# Fitting a minibinder to an IS200/IS605 family transposase

The surface covered by the binder combined exposed strands with neighbouring helices, its hydrophobic side chains bordered by charged ones. It belonged to an IS200/IS605 family transposase from a Planctomycetota bacterium. All structures and binding effects described here were computed, and none was measured.

Target: MGSTYYSVHVHVIFTCKDRRPLITPDIQSRIHKYISGICRKRDCHLVEGGGVDNHLHLLIGLSMTNAIADLLRDIKANSSRWVHETWPKQEFGWQDGYAAFSVSASMIARTRKYIRNQEEHHKKHSLEDELDGFLKMHGMVLNEDGSVSRAPLPEPDDSAAPDGAQDDGSD

Starting binder, 74 residues: MEEEELRVERKGNTLVIEFFVNGKPSIVLIVDLSKKPPKIISVINSDDPEKASRVYILLVLLAHLIAKRIEKAQ

The two are predicted to dock like this:
């Protein structure tokens, strides 16, 4: 019988509590190296780290002996503690939960590039602008009362002028 | 050529956000609006993880914005 080889990689997303922009430039510059250390302690490795002010992207190579849930719990708990200890006056917290996607060996390089470019991508478009465009692409709008309805106007007119209907909402 | 569909439905305190690719659910968020902050359970089944991660981030933002606006409207 031949040797057994494996490559187990996951792309993980953590979001800040209530999607607030809690990852300051000082945190951003240091947090990936800190997380890399947590991964190494569990015989895993951080292949790529990136993110913006309200979420992180991590590409992690897993050992065969680790449960992903245990590693991610360690990352969240220890990184949150580290931020509080390093910047004690600063508000910080992760949202409960995470997203994790398996990444095939052939997709690792593309995923690394995607993660590395997160900061530049989000500087060009705010996350709220991206959501607005995404909803419009699917024929929807989020109303002031929290309902989601069909978009009433064509896309070109929406870009040309402020929507006065939103200013006129009752209550 | 991918067919994409977004569905957003609310029944009481349960908000369900579904993103379909080619008629199959790719991302499903089940949101408990009775919790503050809202509790989100996600199910993801996608063979395009780069796109799925982009969409997931947007859907989580949508869920939080819906919850916030519902709270303010009360």
């Amino acid at each position: 019988m031949g040797s057994t080889y494996y490559s187990v990689h996951v792309h993980v997303i953590f979001t800040c509590k209530d999607r607030r922009p809690l990852i300051t430039p000082d945190i951003q510059s240091r947090i990936h190296k800190y997380i890399s250390g947590i991964c190494r302690k569990r015989d895993c490795h951080l292949v790529e780290g990136g993110g913006v002010d309200n979420h992180l992207h991590l590409l992690i190579g897993l050992s065969m002996t680790n449960a992903i849930a245990d590693l991610l719990r360690d990352i969240k708990a220890n990184s949150s503690r580290w931020v509080h200890e390093t910047w004690p006056k600063q508000e910080f917290g992760w949202q409960d939960g995470y997203a994790a996607f398996s990444v095939s060996a052939s997709m690792i390089a593309r995923t690394r590039k995607y993660i590395r470019n997160q900061e530049e991508h989000h500087k060009k478009h705010s996350l709220e602008d991206e959501l607005d465009g995404f909803l419009k692409m699917h024929g929807m709008v989020l109303n002031e009362d929290g309902s989601v309805s069909r978009a009433p106007l064509p896309e070109p007119d929406d870009s040309a002028a402020p929507d006065g209907a939103q200013d006129d909402g009752s209550d | 050529m991918e067919e994409e569909e977004l569905r957003v439905e609310r029944k009481g305190n349960t908000l369900v956000i579904e993103f379909f690719v080619n008629g199959k659910p790719s991302i499903v968020l089940i949101v408990d609006l009775s919790k503050k902050p809202p509790k989100i359970i996600s199910v993801i089944n996608s063979d395009d993880p780069e796109k799925a991660s982009r969409v997931y981030i947007l859907l989580v933002l949508l869920a939080h914005l819906i919850a916030k606006r519902i709270e303010k409207a009360q």

The binder's helix ran from the target's Phe101 past Leu131 and Phe134 to Leu142, while binder strands approached Phe134 and His138. Each candidate was built on, and compared with, the best design so far, called the parent. All substitutions were in the binder.

## Along the binder helix

The first candidate carried L6E+S53Y+Y56F+L65N. Leu6 had rested against the target's Phe134, His138 and Met140, Ser53 against Phe101, Tyr56 against Ala99, and Leu65 against Leu142. Together the substitutions yielded a looser predicted binder, with no reliable placement on the target. Making two hydrophobic contacts polar may have hurt, though the four effects could not be separated.

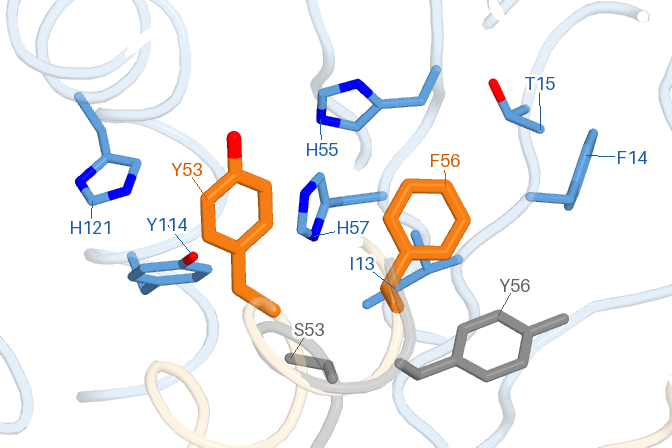
S53Y and Y56F near the target's Ile13, His55 and Tyr114, with old side chains gray, new ones orange and target residues blue. Each close-up shows one of several predicted models, with close polar atoms joined by dashes; the text follows the consensus of the predictions, so the two can differ.

L58K replaced a leucine lying against the target's Glu130, Leu131 and Phe134. Bearing this substitution, the binder was predicted to bind much more strongly, and it became the parent. Lys58 kept only the Phe134 contact, while the binder's Ser53 gained a hydrogen bond to His11 and a few packing contacts changed elsewhere. Lysine plausibly suited this border because its carbon chain can cover an aromatic ring while its charge stays near an acid, although no salt bridge to Glu130 appeared at this stage.

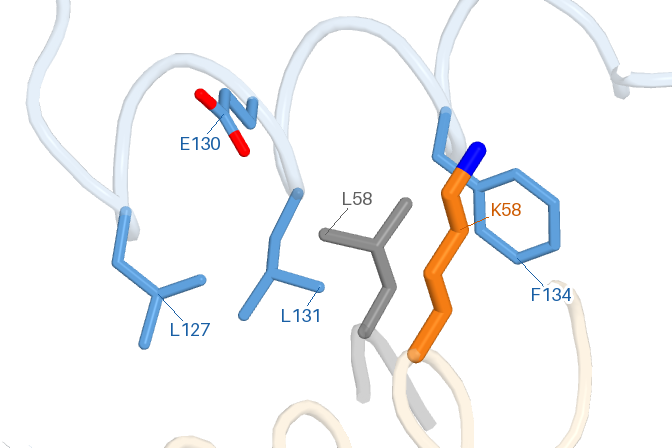
L58K beside the target's Glu130, Leu131 and Phe134.

In E2N+R54I+L62R+L65A, Glu2 had no stable partner, whereas Arg54 had touched the target's Tyr114, Leu62 its Leu135, and Leu65 its Glu128 and Leu142. Under these substitutions, predicted affinity fell sharply, and the binding geometry became uncertain. A charge facing Leu135 and lost bulk beside Leu142 were both plausible causes.

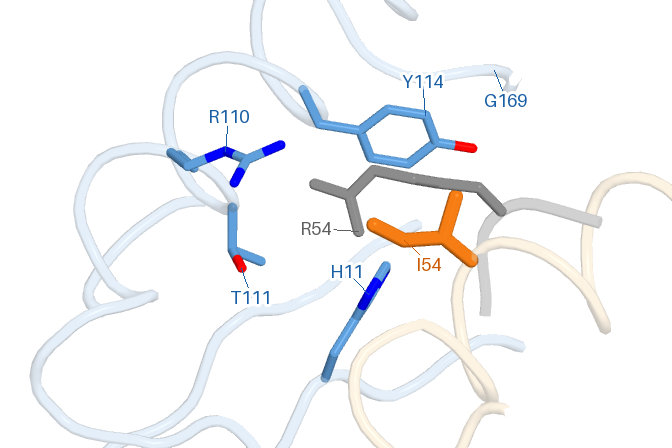
R54I, overlaid on the parent's pose, near the target's Arg110, Thr111 and Tyr114.

E50N+Y56L+L65F+R69Q spanned the helix. Glu50 had formed a salt bridge with the target's Arg110, Tyr56 had touched Ala99 and Phe101, and Leu65 had met Glu128 and Leu142. Arg69 had paired with Glu128 and hydrogen-bonded to the backbone of Leu142 and Asn143. The combination yielded a far looser predicted binder with no dependable pose. Removing both salt bridges may have contributed.

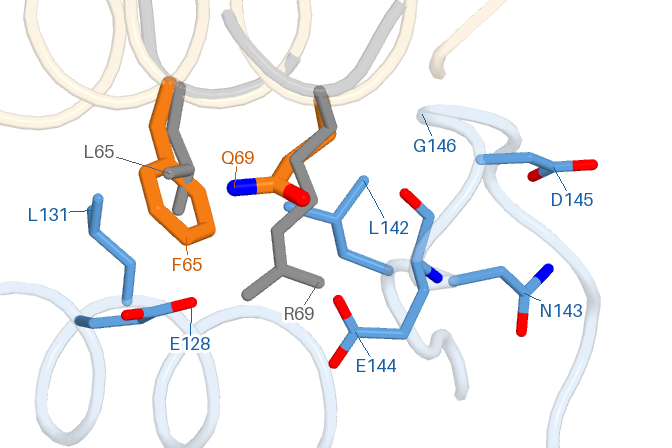
R69Q and L65F, overlaid on the parent's pose, near the target's Glu128, Leu142 and Asn143.

I57L moved the branch point of a side chain nestled against the target's Ile13 and His55. Bearing it, the binder was expected to bind much less strongly and could not be placed with confidence. No contacts were available to explain why so conservative a change mattered.

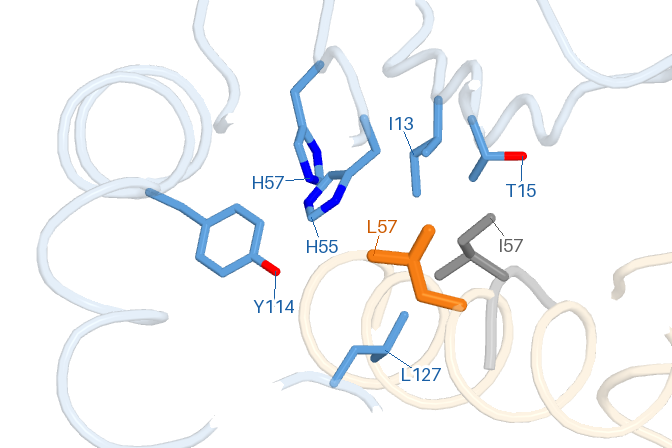
I57L near the target's Ile13, His55 and Leu127.

R69Y+I70V altered the far end of the helix, where Arg69 held the target's Glu128 and the backbone of Leu142 and Asn143, and Ile70 lay on Gly146. Under this pair, modelled affinity dropped steeply, again without a settled pose. Tyrosine lacks arginine's charge and multiple hydrogen-bond donors, which offered one explanation.

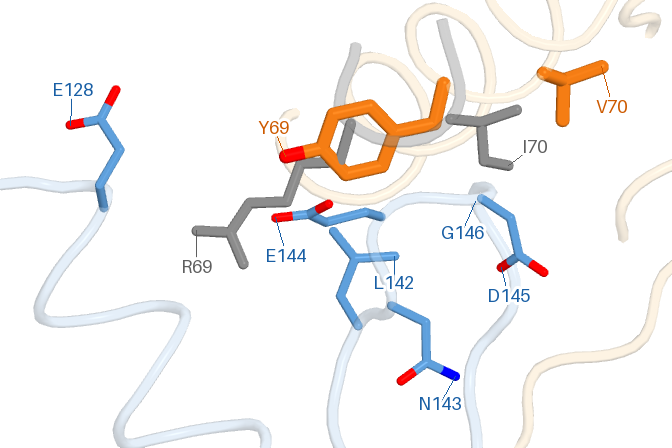
R69Y and I70V near the target's Glu128 and Leu142 to Gly146.

I57L+I70V combined the changes facing the target's Ile13 and His55 and its Gly146. This yielded a much looser predicted binder whose position was unresolved. The valine had evidently not compensated for the leucine.

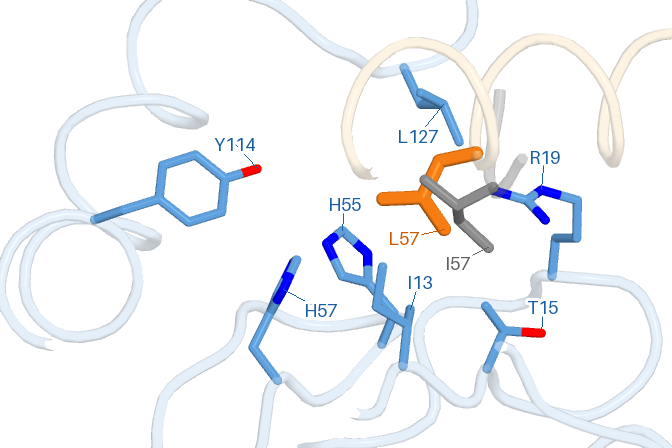
I57L among the target's Ile13, Thr15, His55 and His57.

## The target's strand edge and the region around Tyr114

I41P+E50I+I57L+I70V added two substitutions to that pair. The loop residue Ile41 had no steady partner, and Glu50 had touched the target's Met107 while pairing with Arg110. Bearing all four, the binder was predicted to bind more strongly, and it became the parent.

The pose shifted. Ile50 lay against the target's Met107, Arg110, Thr111 and Tyr114, Pro41 grazed Gly97 and Tyr98, and the binder's Pro37 and Pro38 reached Gln95. Leu57 and Val70 kept their predecessors' partners. Comparison with the previous candidate credited I41P and E50I jointly: broader packing at position 50 and a stiffer loop may have favored a pose that accommodated Leu57.

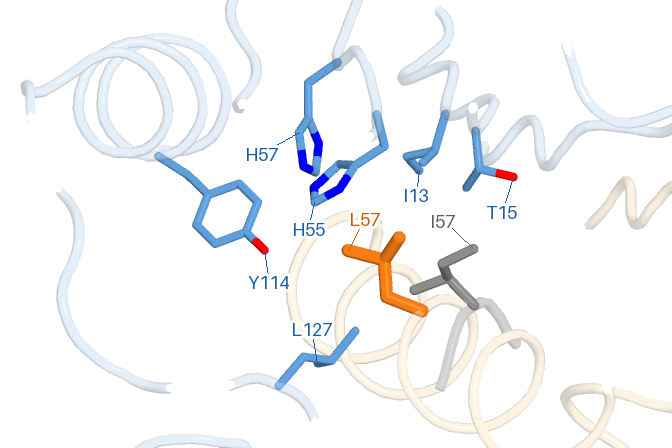
I57L near the target's Ile13, His55 and Tyr114.

S42M+I50H changed that new isoleucine along with Ser42, which touched the target's Tyr98 and hydrogen-bonded to its backbone. Under these substitutions, predicted affinity moved far downward. His50 gained a hydrogen bond to Thr111 but lost Met107, and Met42 only brushed Tyr98. Backbone bonds from the binder's Val43 to Tyr98 and from Asn45 to Ala100 also vanished, suggesting that weakened pairing between the two proteins' strands outweighed the gain.

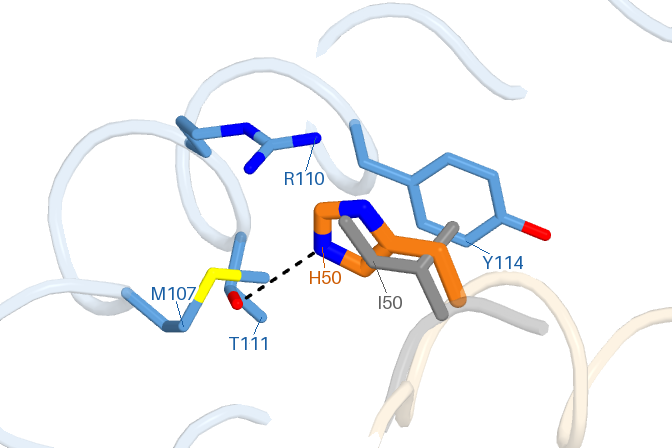
I50H beside the target's Met107, Arg110, Thr111 and Tyr114.

D47P replaced a loop aspartate that only skimmed the target's Phe101 and Ser102. It yielded a looser predicted binder. Pro47 made no stable contact, so the interface explained little, though proline might have strained the turn into the helix.

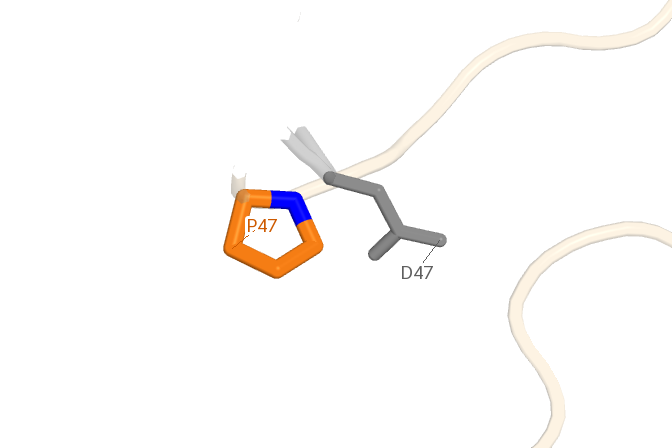
D47P, with no target residue close enough to be drawn.

V60I enlarged a side chain resting on the target's Arg19. Bearing it, the binder was predicted to bind with essentially unchanged strength, and the parent was retained. Ile60 still met Arg19, while the binder's Ser53 lost contact with Ile13. The extra carbon apparently found nothing useful to cover.

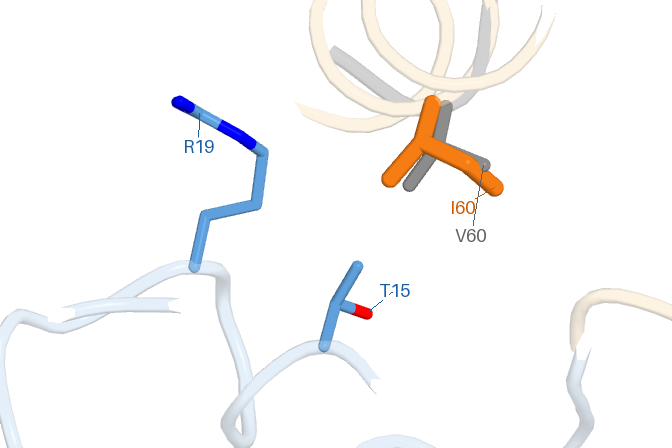
V60I near the target's Thr15 and Arg19.

## Around the target's His138 and the interface margins

E4D+K39L changed two peripheral residues, Glu4 just reaching the target's His138 and Lys39 just reaching Asp96. Under this pair, computed affinity fell a long way. Both replacements remained marginal contacts, but the binder's Ser42 and Val43 lost their hydrogen bonds to Tyr98. The damage therefore seemed indirect, possibly arising from a disturbed loop.

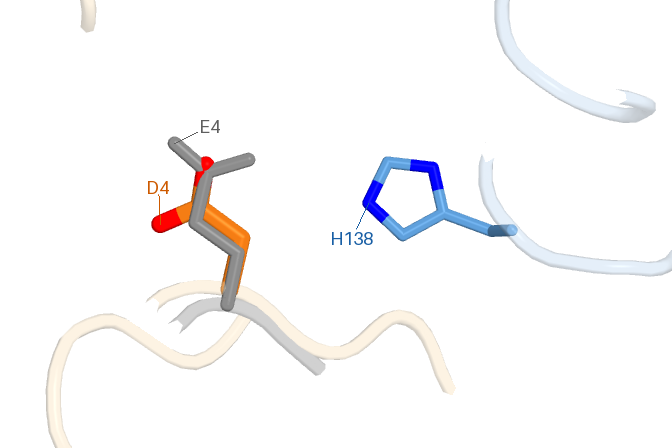
E4D near the target's His138.

E4N+N45R+Y56F+R69K revisited Glu4 beside the target's His138. Asn45 had paired through its backbone with Ala100 and Ser102, Tyr56 had touched Ile13, Tyr98, Ala99 and Phe101, and Arg69 had bonded to the backbone of Leu142 and Asn143. The set yielded a looser predicted binder. Asn4 stayed peripheral and Arg45 preserved the pairing, but Phe56 lost Tyr98, and Lys69 traded the backbone bonds for a salt bridge with Glu144. Either loss could have mattered.

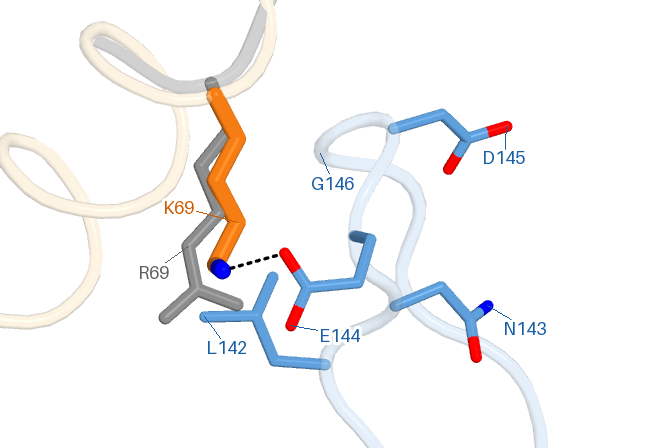
R69K near the target's Leu142, Asn143 and Glu144.

L6Q put an amide where leucine covered the target's Phe134, His138 and Met140. Bearing this substitution, the binder was expected to bind far less strongly. Gln6 retained those neighbours and added hydrogen bonds to His138 and, through its backbone, Arg150, yet the distant bonds to Tyr98 disappeared. Consistent with the earlier candidate containing Glu6, this patch seemed to prefer a nonpolar partner.

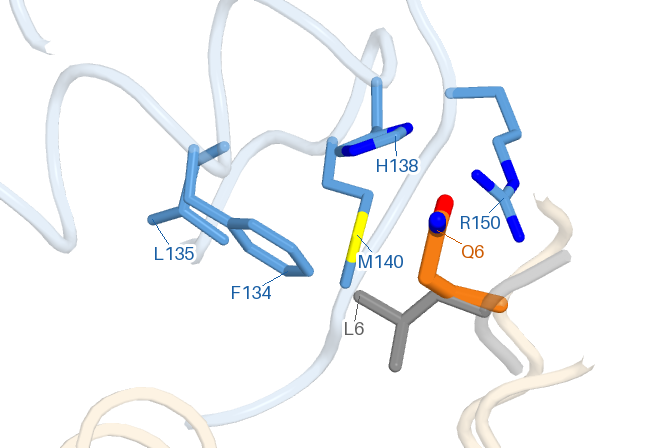
L6Q against the target's Phe134, His138, Met140 and Arg150.

E4T+E5R replaced two glutamates that made only glancing contact with the target's His138. Under these substitutions, predicted affinity moved upward, and the candidate became the parent. Thr4 hydrogen-bonded to His138, which neither Asp4 nor Asn4 had done, and the binder's Leu59 regained Phe134. Arg5 remained peripheral. The new bond may have helped, as may the reduced negative charge near an acidic stretch of the target, but neither substitution was tested alone.

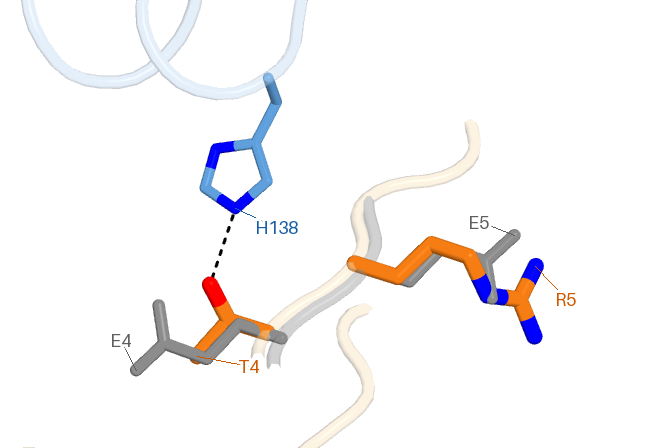
E4T and E5R beside the target's His138.

## The aromatic contacts and the region around Arg19

D47P+Y56W changed the aspartate skimming the target's Phe101 and Ser102 and the tyrosine set against Ile13, Tyr98, Ala99 and Phe101. This yielded a far looser predicted binder. Pro47 again found no partner, while Trp56 reached Thr15 but lost Phe101, as did the binder's Val43. Proline alone had cost less in the previous parent, so the larger ring probably added to the harm.

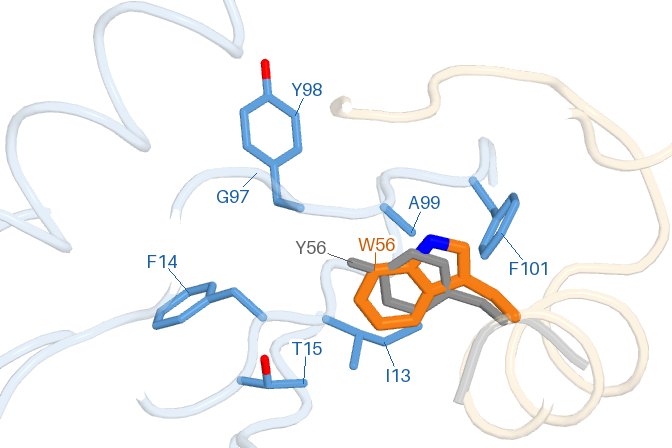
Y56W among the target's Ile13, Thr15, Tyr98, Ala99 and Phe101.

In S46W+K58Y+L61N+L65Y, Ser46 had scarcely met the target's Ser102, while Lys58 lay on Phe134 and now formed a salt bridge with Glu130. Leu61 had touched Arg19, Leu127, Glu128 and Leu131, and Leu65 had touched Leu142. Bearing these substitutions, the binder was predicted to bind much less strongly and had no trustworthy pose. Losing the salt bridge and making a central leucine polar were likely contributors.

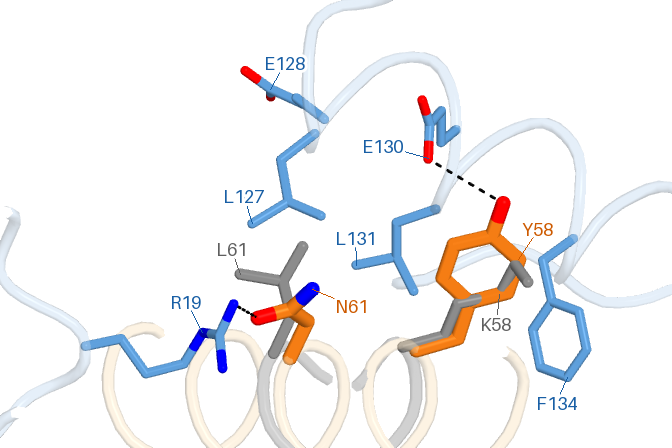
L61N and K58Y near the target's Arg19, Leu127, Glu130, Leu131 and Phe134.

I50E+H64E restored glutamate where Ile50 covered the target's Met107, Arg110, Thr111 and Tyr114, and replaced a histidine touching Asp18, Arg19 and Gln95. Under this pair, modelled affinity fell markedly. Glu50 touched only Tyr114 and did not recover its old salt bridge. Glu64 paired with Arg19 but lost its other neighbours. One new charge pair apparently could not repay the packing lost at both sites.

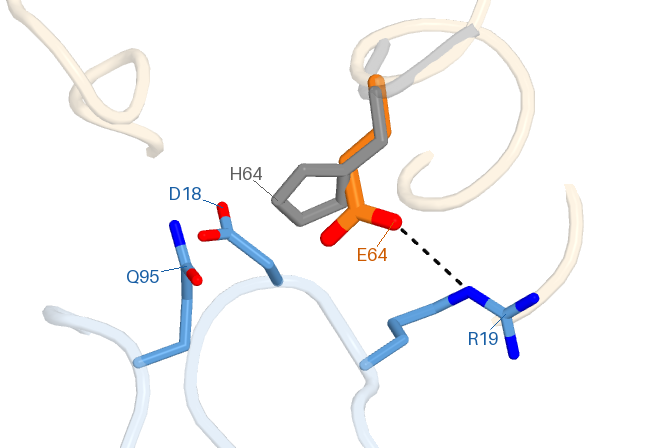
H64E near the target's Asp18, Arg19 and Gln95.

## The whole interface

The best design carried E4T+E5R+I41P+E50I+I57L+L58K+I70V. It was predicted to bind far more strongly than the starting binder, with a confidently modelled interface.

Final binder: MEETRLRVERKGNTLVIEFFVNGKPSIVLIVDLSKKPPKIPSVINSDDPIKASRVYLKLVLLAHLIAKRVEKAQ

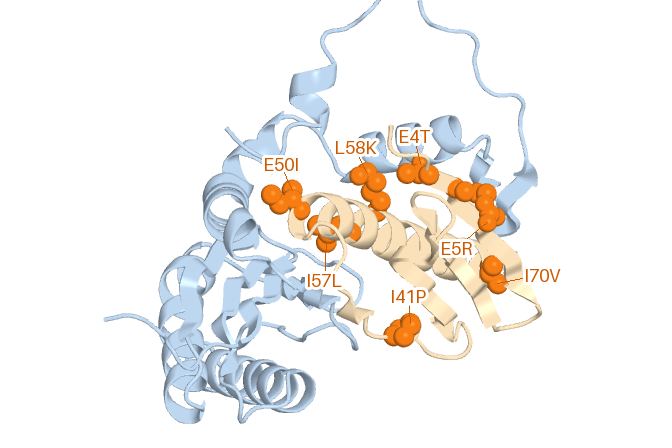
The final complex, with the target pale blue, the binder pale orange and side chains differing from the start as orange spheres.

The predictions favored a hydrophobic core: binder Leu6 on the target's Phe134 and Met140, Leu61 and Leu62 around Leu131, and Leu65 on Leu142. Toward the target's strands, they favored Tyr56 against Tyr98 and Phe101, with nonpolar Ile50 beside Met107 and Tyr114. Leu57 was acceptable only alongside Pro41 and Ile50, and position 60 took valine or isoleucine.

Polar contacts framed that core. The binder's Ser42, Val43 and Asn45 secured the target's backbone from Tyr98 to Ser102, Arg69 held the backbone of Leu142 and Asn143, and Thr4 met His138. Lysine at position 58, between Glu130 and Phe134, had the clearest support from a single substitution.

The predictions argued against a polar residue at position 6, proline at 47 and, less directly, tryptophan at 56 or replacing Arg69 and the core leucines. They also disfavored gaining a hydrogen bond or salt bridge at the expense of broad packing or of the pairing along the target's strand edge.